Mutating a minibinder against homoserine kinase

The target is homoserine kinase from the Terrabacteria group: MSKGVRVLVPATTANLGPGFDCLGMALDLYNTFQFELGLKGFSAAGEGEEALRKEGGRLIYRAWEAAYGFRGLAAPPVKISLESRIPVGRGLGSSATAVVAGLVAANHLGRLELGAYELLLLAAEIEGHPDNAAPALMGGLVLTASEESQSGGQALTYVVLEPPQLTAVLAVPAFELSTAKARSVLPEHVSHRDAVFNVGRVALFVAACTCRRWDLLRRAMEDRLHQPMRATLIPGLTEVLEAAKGAGALGAALSGAGPSVIALTAEEQAAAVSEAMAKAFLGHGIDCSIIKTTPAVRGAYVVD

The starting binder, and first template, is: DDDDDDERSRERRRRYYDYSRRKLKKTERRIRRLEDDDDDDDDREEELRDARFWARIYRLLIRIYRARFG

The two are predicted to dock like this:
């Protein structure tokens, strides 16, 4: 019986434009977590290692403890090592990987027999929203809808969809933006016209993916619920989005809460799109890095 | 065989439900004590955030296992 396990969890991009709090997609870029039972300590290396070390794996341990607590058990001591490939605080779901890794590792090592739905509900409760947690756990393109609950907990309906067979180009600014900060600029009310606009665009996005109508993505990735407000926090966001589309991207949007931008493109345009996005950010005095990847079909998984 | 597995599963779910209700009650008492504490420092605020987190988890667990009993 193994005293430890290795868990890989993919990065995610949420909202995909208009899909605020209901759409998310896994990306082929994975964090690696090593869990060793009966030992103590936390270490991190790679992307955002200084910030991750300072936090001490708090979110991972919380998720680990919550999984055991869900079965009425005390969580055993565990040593956790994180090899981080996902830029932190950049809208790529790094925190969701920590939550999902803790839950999946506990489920495996503790033989807790939690199903995918239980893991999702717990992850969404810990994260406060499902749109990064769901694709981190399940892979692919995931649509979630929250349900009202009489007991005060959250219930979810979810559908895992085949992700678009396209290249994803991520422009990752050198600065961080917390989810809390990015949510703080959202208005309490939106106009009926803007709400109806977003309903149509989310439906169009799902239809474009289902029908493989990539010509629809530019319109399908438009948003009036969060991106206009979040543009006040991200110098050059509008220009970066337009530059990506002008260079041939099929669609572009803020990745999650940002500040990263995702462009969906055919492979042959990926280099031109990358250069255009980086140049647009640089024109606003912002250095960024480029990550070229693809949607990931596989979510979190255990090795060994 | 199948009957034994079903009975053990139902017994485990009942235990999880009962456990979660006990823990929620204890956690809610802890929250009330922390809220009544006049010493409002960083340690108190962190403990309150922690207790509120666990209350949310136990409420979620209660909901899930109640639905499975129905």
């Amino acid at each position: 019986m193994s005293k430890g396990v290795r868990v890989l969890v993919p990065a995610t991009t949420a909202n995909l434009g208009p899909g605020f709090d209901c759409l998310g997609m896994a990306l082929d870029l994975y964090n690696t977590f090593q869990f060793e039972l009966g030992l103590k300590g936390f270490s991190a290396a790679g992307e955002g290692e200084e910030a991750l070390r300072k936090e001490g794996g708090r979110l991972i341990y919380r998720a680990w403890e919550a999984a055991y607590g869900f079965r009425g058990l005390a969580a055993p001591p565990v040593k956790i090592s994180l090899e981080s490939r996902i830029p932190v605080g950049r809208g790529l779901g790094s925190s969701a990987t920590a939550v999902v890794a803790g839950l999946v590792a506990a489920n495996h090592l503790g033989r807790l027999e939690l199903g995918a739905y239980e893991l999702l509900l717990l992850a969404a409760e810990i994260e406060g929203h499902p749109d990064n947690a769901a694709p981190a756990l399940m892979g692919g393109l995931v649509l979630t809808a929250s349900e009202e609950s009489q007991s005060g907990g959250q219930a979810l309906t979810y559908v895992v969809l085949e992700p678009p067979q396209l290249t994803a180009v991520l422009a990752v600014p050198a600065f961080e933006l917390s989810t809390a900060k990015a949510r703080s600029v959202l208005p309490e009310h939106v106009s009926h016209r803007d709400a109806v606009f977003n309903v149509g665009r989310v439906a169009l996005f799902v239809a474009a993916c289902t029908c493989r109508r990539w010509d629809l993505l530019r319109r399908a990735m438009e948003d009036r619920l969060h991106q206009p407000m979040r543009a006040t926090l991200i110098p050059g966001l509008t220009e970066v989005l337009e530059a990506a589309k002008g260079a041939g991207a099929l669609g572009a949007a803020l990745s999650g809460a940002g500040p990263s931008v995702i462009a969906l493109t055919a492979e042959e345009q990926a280099a031109a799109v990358s250069e255009a996005m980086a140049k647009a950010f640089l024109g606003h005095g912002i250095d960024c890095s480029i990550i070229k990847t693809t949607p990931a079909v596989r979510g979190a998984y255990v090795v060994d | 065989d199948d009957d034994d597995d079903d009975e053990r599963s139902r017994e485990r779910r009942r235990r999880y439900y009962d456990y979660s209700r006990r823990k929620l009650k204890k956690t809610e008492r802890r929250i009330r004590r922390l809220e009544d504490d006049d010493d409002d420092d960083d340690d108190r605020e962190e403990e309150l955030r922690d207790a509120r987190f666990w209350a949310r988890i136990y409420r979620l667990l209660i909901r899930i296992y109640r639905a499975r009993f129905g």

All structures and binding outcomes here are predictions from modelled interfaces, not measurements.

The first design makes p.Phe53Tyr in the binder's second helix, where Phe53 lies against target Arg62 and Ile126. Predicted affinity decreases. The complex is too uncertain to show new contacts, but the added hydroxyl may be hard to accommodate near nonpolar Ile126.

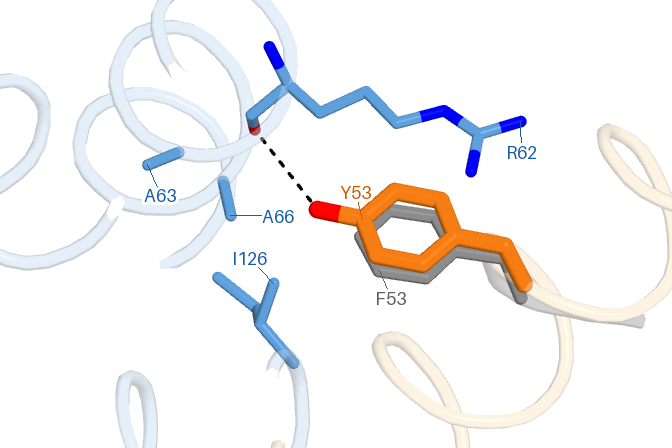
Binder mutation p.Phe53Tyr near target Arg62, Ala63, Ala66 and Ile126, with the old side chain gray, the new one orange and target residues blue. In every panel, a dashed line is a polar contact in that particular model; the description keeps to bonds found in a majority of the models.

Next come p.Tyr19His and p.Asp50Tyr. Binder Tyr19, in the first helix, rests on target Gly72, while Asp50, in the second, forms a salt bridge with target Arg62. Predicted affinity is much lower, and no reliable pose emerges. Losing the charge pair is a plausible cause, though either mutation could be responsible.

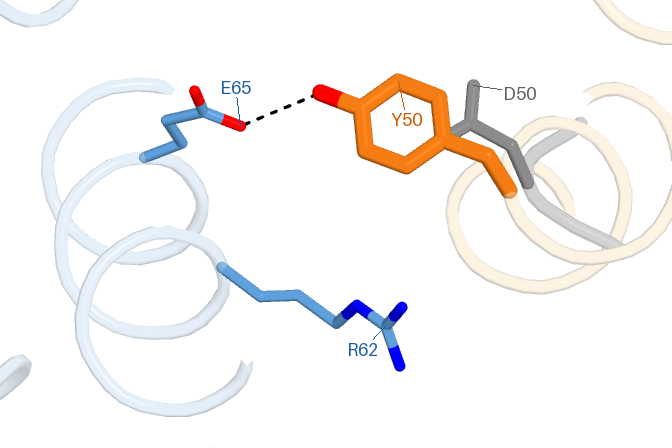
The p.Asp50Tyr site with target Arg62 and Glu65.

The mutations p.Tyr16Trp and p.Trp54Phe alter binder rings that touch target Arg71 and the target's Glu65 and Ala66, respectively. The pair is predicted to destabilize the complex. Without a trustworthy structure, the effects of enlarging one ring and shrinking the other cannot be separated.

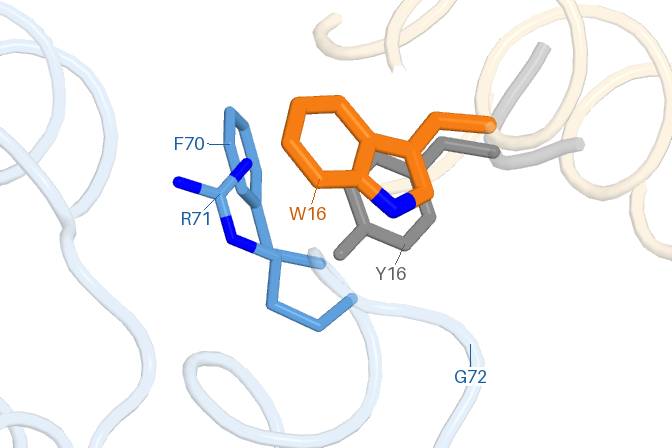
The p.Tyr16Trp site with target Phe70, Arg71 and Gly72.

Another design combines p.Phe53Trp, at the contact with target Arg62 and Ile126, and p.Arg68Ile, at a salt bridge with target Glu118. Predicted binding is reduced. The binder's placement is uncertain; tryptophan may be too bulky here, or the lost charge may matter.

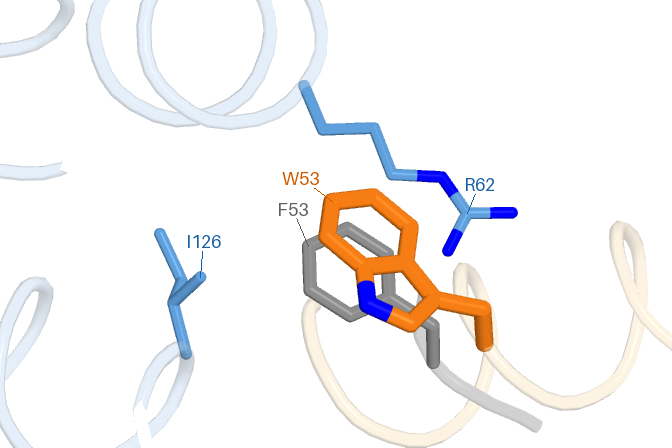
The p.Phe53Trp site with target Arg62 and Ile126.

With p.Phe53Ile, the ring against target Arg62 and Ile126 gives way to a branched aliphatic group. Predicted affinity decreases sharply, leaving no dependable pose. Hydrophobicity alone seems insufficient, perhaps because a flat ring fits better along the arginine side chain.

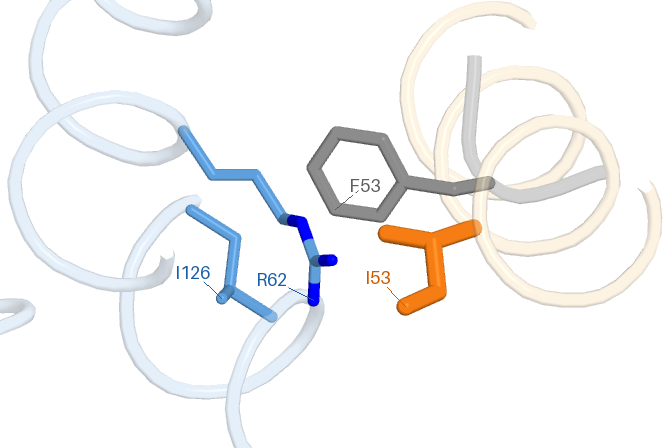
The p.Phe53Ile site beside target Arg62 and Ile126.

The mutation p.Asp50Asn replaces the binder's acidic partner for target Arg62 with an amide. Predicted affinity is lower. The new contacts are unresolved, but since asparagine keeps roughly the same shape, the negative charge is probably what counts.

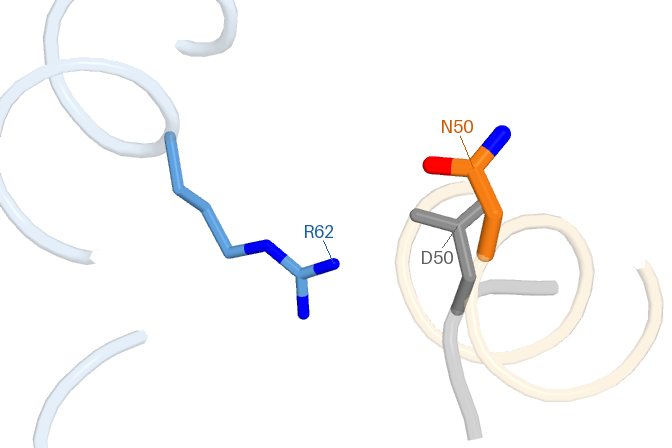
The p.Asp50Asn site with target Arg62.

In the second helix, p.Leu61Lys changes a binder residue that leans on target Phe70. Predicted binding is essentially unchanged, so the template stays. Lysine still touches Phe70 and hydrogen bonds to its backbone, while binder Phe53 gains contact with target Ala66, and Trp54 with target Gly69. These additions may just offset the cost of bringing a charge to a nonpolar surface.

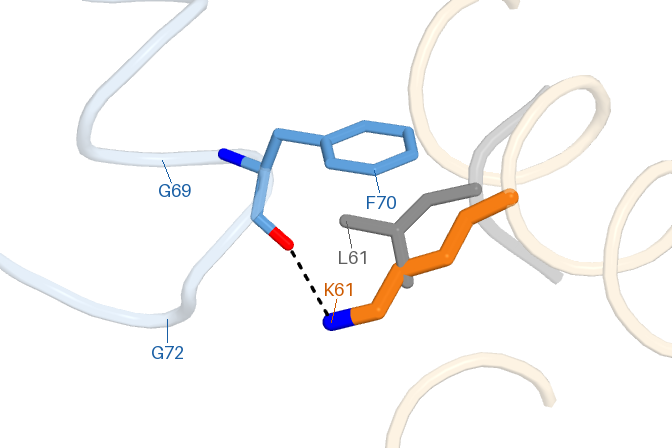
The p.Leu61Lys site with target Gly69, Phe70 and Gly72.

The next design pairs p.Arg59Met with p.Leu60Arg. Binder Arg59 has no lasting target contact, whereas Leu60 sits against target Leu121, Leu122 and Glu125. The mutations are predicted to destabilize the complex severely, and the pose becomes unreliable. Placing a charge against the leucines is the likelier problem, although neither mutation is tested alone.

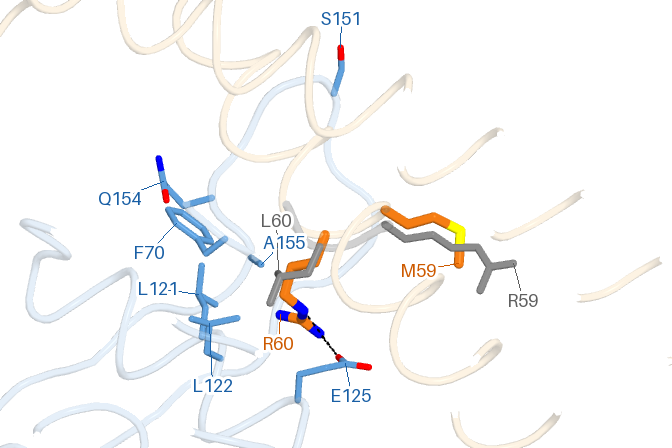
Mutations p.Leu60Arg and p.Arg59Met with target Phe70, Leu121, Leu122, Glu125, Ser151, Gln154 and Ala155.

The same binder leucine, on target Leu121, Leu122 and Glu125, is changed by p.Leu60Phe. Predicted affinity increases greatly, and this design becomes the template. Phenylalanine keeps those partners, and its broader face probably covers the nonpolar patch more fully. Elsewhere, binder Trp54 reaches target Arg62 and Ile57 reaches target Ile126, while Ile64 loses touch with target Leu121.

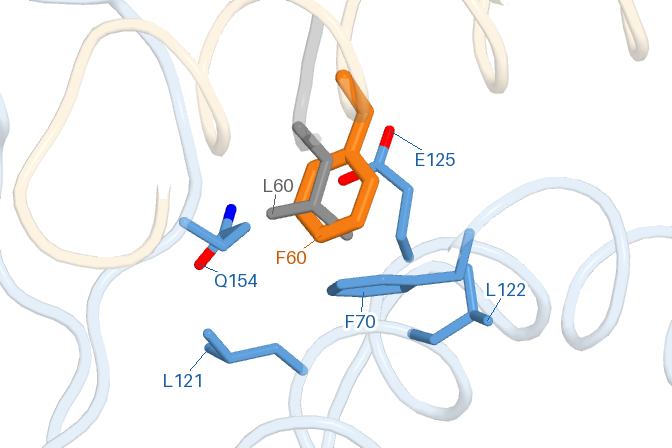
The p.Leu60Phe site with target Phe70, Leu121, Leu122, Glu125 and Gln154.

On this template, p.Phe53Ser puts a small polar group where the ring meets target Arg62 and Ile126. Predicted binding is greatly reduced, with no credible pose. Serine presumably leaves that surface uncovered. Across the substitutions here, aromatic replacements cost less than nonaromatic ones, but none matches phenylalanine.

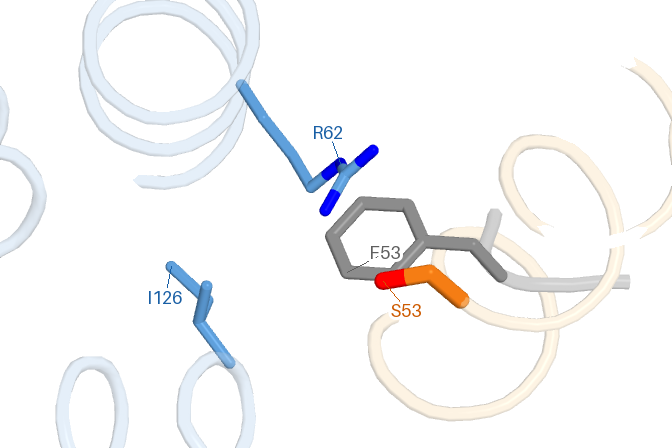
The p.Phe53Ser site with target Arg62 and Ile126.

Then p.Tyr19Trp and p.Leu61Phe enlarge the binder residues touching target Gly72 and Phe70, respectively. Predicted affinity is higher, and both mutations enter the template. Trp19 lies over target Gly69 and Gly72 and hydrogen bonds to the Gly72 backbone. Phe61 spans target Ala66, Gly69, Phe70 and Leu122. Small target residues probably let these rings approach closely, though this design cannot divide the credit between them.

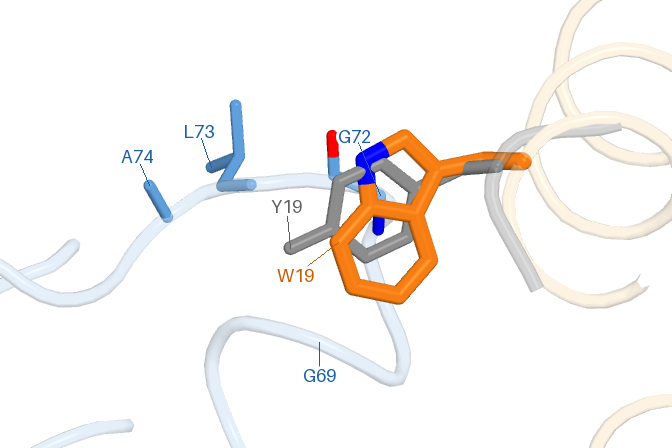
The p.Tyr19Trp site with target Gly69, Gly72, Leu73 and Ala74.

The following design makes p.Asp5Leu, at a first-helix position with no stable target contact, and p.Glu46Phe, at a second-helix position that now forms a salt bridge with target Arg58. Predicted affinity stays about level, and neither is kept. Leu5 also makes no steady contact, while Phe46 rests on Arg58, perhaps trading the charge pair for packing of similar value.

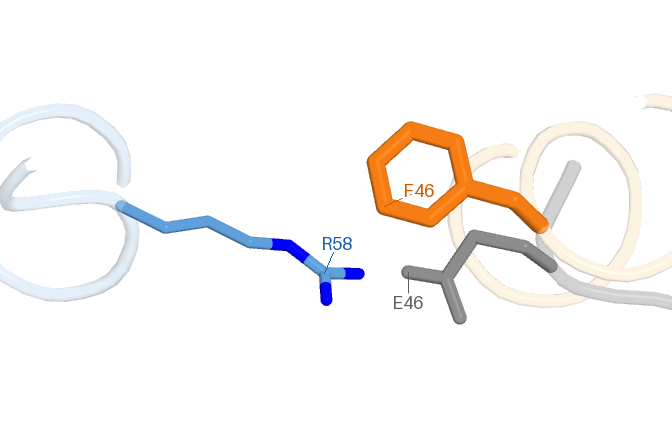
The p.Glu46Phe site with target Arg58.

Now p.Trp19Tyr accompanies p.Glu46Phe, altering the binder's ring over target Gly69 and Gly72 and its salt bridge to target Arg58. Predicted binding hardly changes, and the template is retained. Tyr19 covers both glycines without the backbone hydrogen bond, and Phe46 again meets Arg58. That bond therefore looks dispensable, which suggests that Phe61 supplied much of the earlier gain.

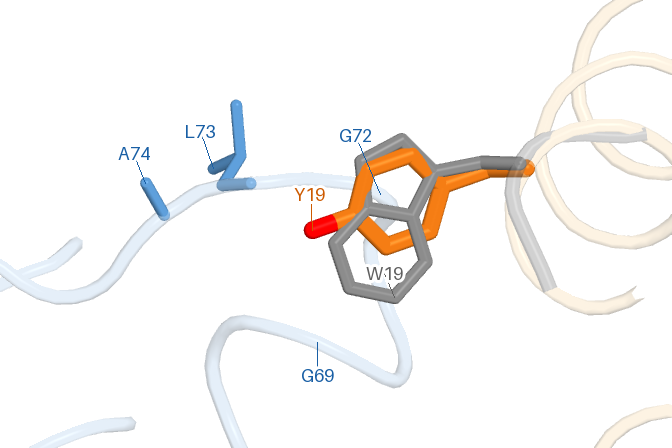
The p.Trp19Tyr site with target Gly69, Gly72, Leu73 and Ala74.

A further design carries p.Ile57Val and p.Tyr65Arg. Binder Ile57 touches target Ile126; Tyr65 lies on target Phe70 and hydrogen bonds to its backbone and to target Arg71. Predicted affinity decreases. The shorter valine has no steady contact, and Arg65 keeps the Phe70 interactions but brings positive charge close to Arg71. Lost packing, repulsion or both could explain the result.

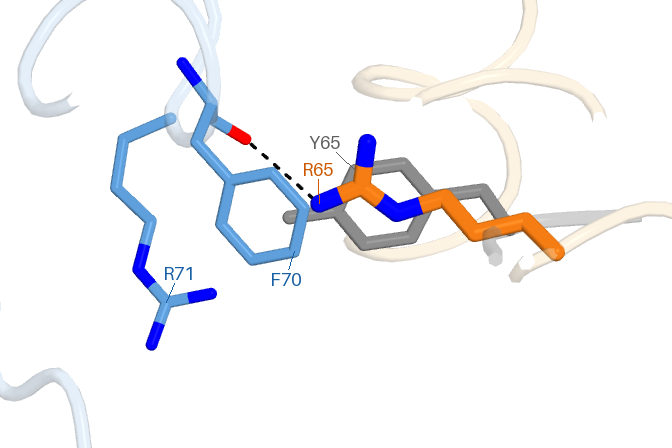
The p.Tyr65Arg site with target Phe70 and Arg71.

With p.Asp6Ser and p.Trp54Phe, the design changes a binder residue lacking steady contact and a ring on target Arg62, Glu65 and Ala66. Predicted affinity is much the same, so neither mutation is adopted. Ser6 makes no lasting contact, and Phe54 retains Arg62 and Glu65 but loses Ala66. The smaller ring appears adequate on this template, hinting that p.Tyr16Trp caused the earlier drop, although the template differed then.

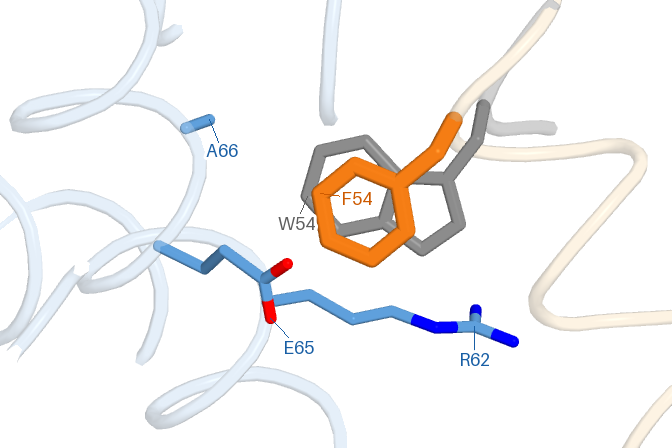
The p.Trp54Phe site with target Arg62, Glu65 and Ala66.

The mutation p.Glu46Phe, at the salt bridge with target Arg58, is also tried with p.Arg49Ser, whose original arginine has no persistent target contact. Predicted binding is about unchanged, and the template stands. Phe46 lies against Arg58 and Ser49 only grazes target Arg62, consistent with a tolerant edge of the interface.

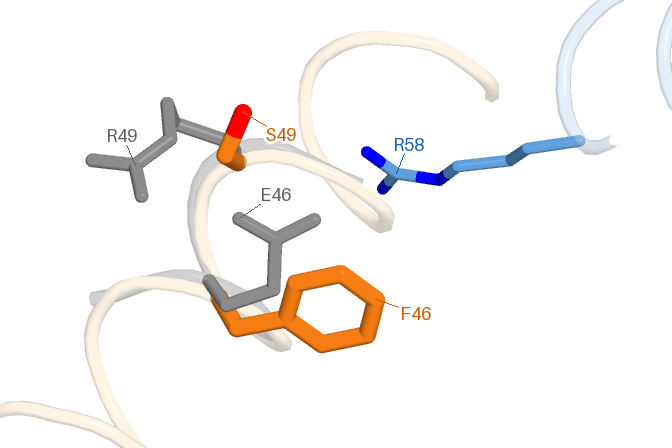
Mutations p.Glu46Phe and p.Arg49Ser with target Arg58.

The best design overall carries p.Tyr19Trp, p.Leu60Phe and p.Leu61Phe. Its interface is confidently modelled, and its predicted affinity is much higher than that of the starting binder.

Its sequence is: DDDDDDERSRERRRRYYDWSRRKLKKTERRIRRLEDDDDDDDDREEELRDARFWARIYRFFIRIYRARFG

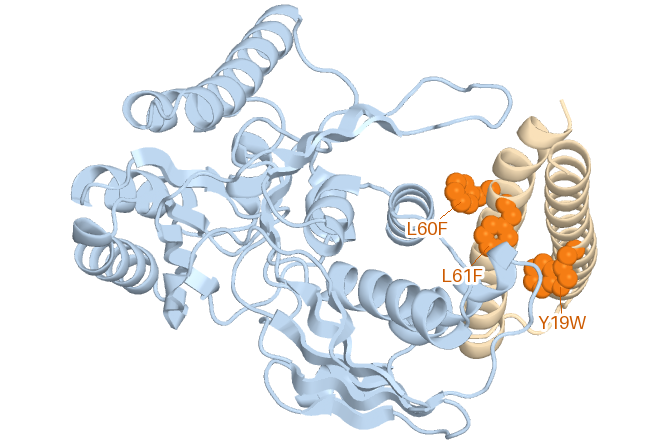
The whole final complex, with the target pale blue, the binder pale orange and side chains that differ from the start as orange spheres.

Against this target, the predictions favor an aromatic face on the binder's second helix. Phe53 suits target Arg62 and Ile126, Phe60 suits target Leu121 and Glu125, and Phe61 covers target Ala66, Gly69, Phe70 and Leu122. They also favor an acid at binder position 50, facing target Arg58 and Arg62. Binder Ile57 and Tyr65 are worth keeping, as is Tyr16 beside target Arg71, though each is changed only in a pair. In the best design, binder Arg56 also pairs with target Glu125, an interaction no mutation tests.

The predictions allow tyrosine or tryptophan at binder position 19, tryptophan or probably phenylalanine at 54, and glutamate or phenylalanine at 46. They argue against replacing Phe53 or neutralizing Asp50 and, less certainly, against shortening Ile57 or placing arginine at binder position 60, by the target's leucines, or at 65, by the target's Arg71.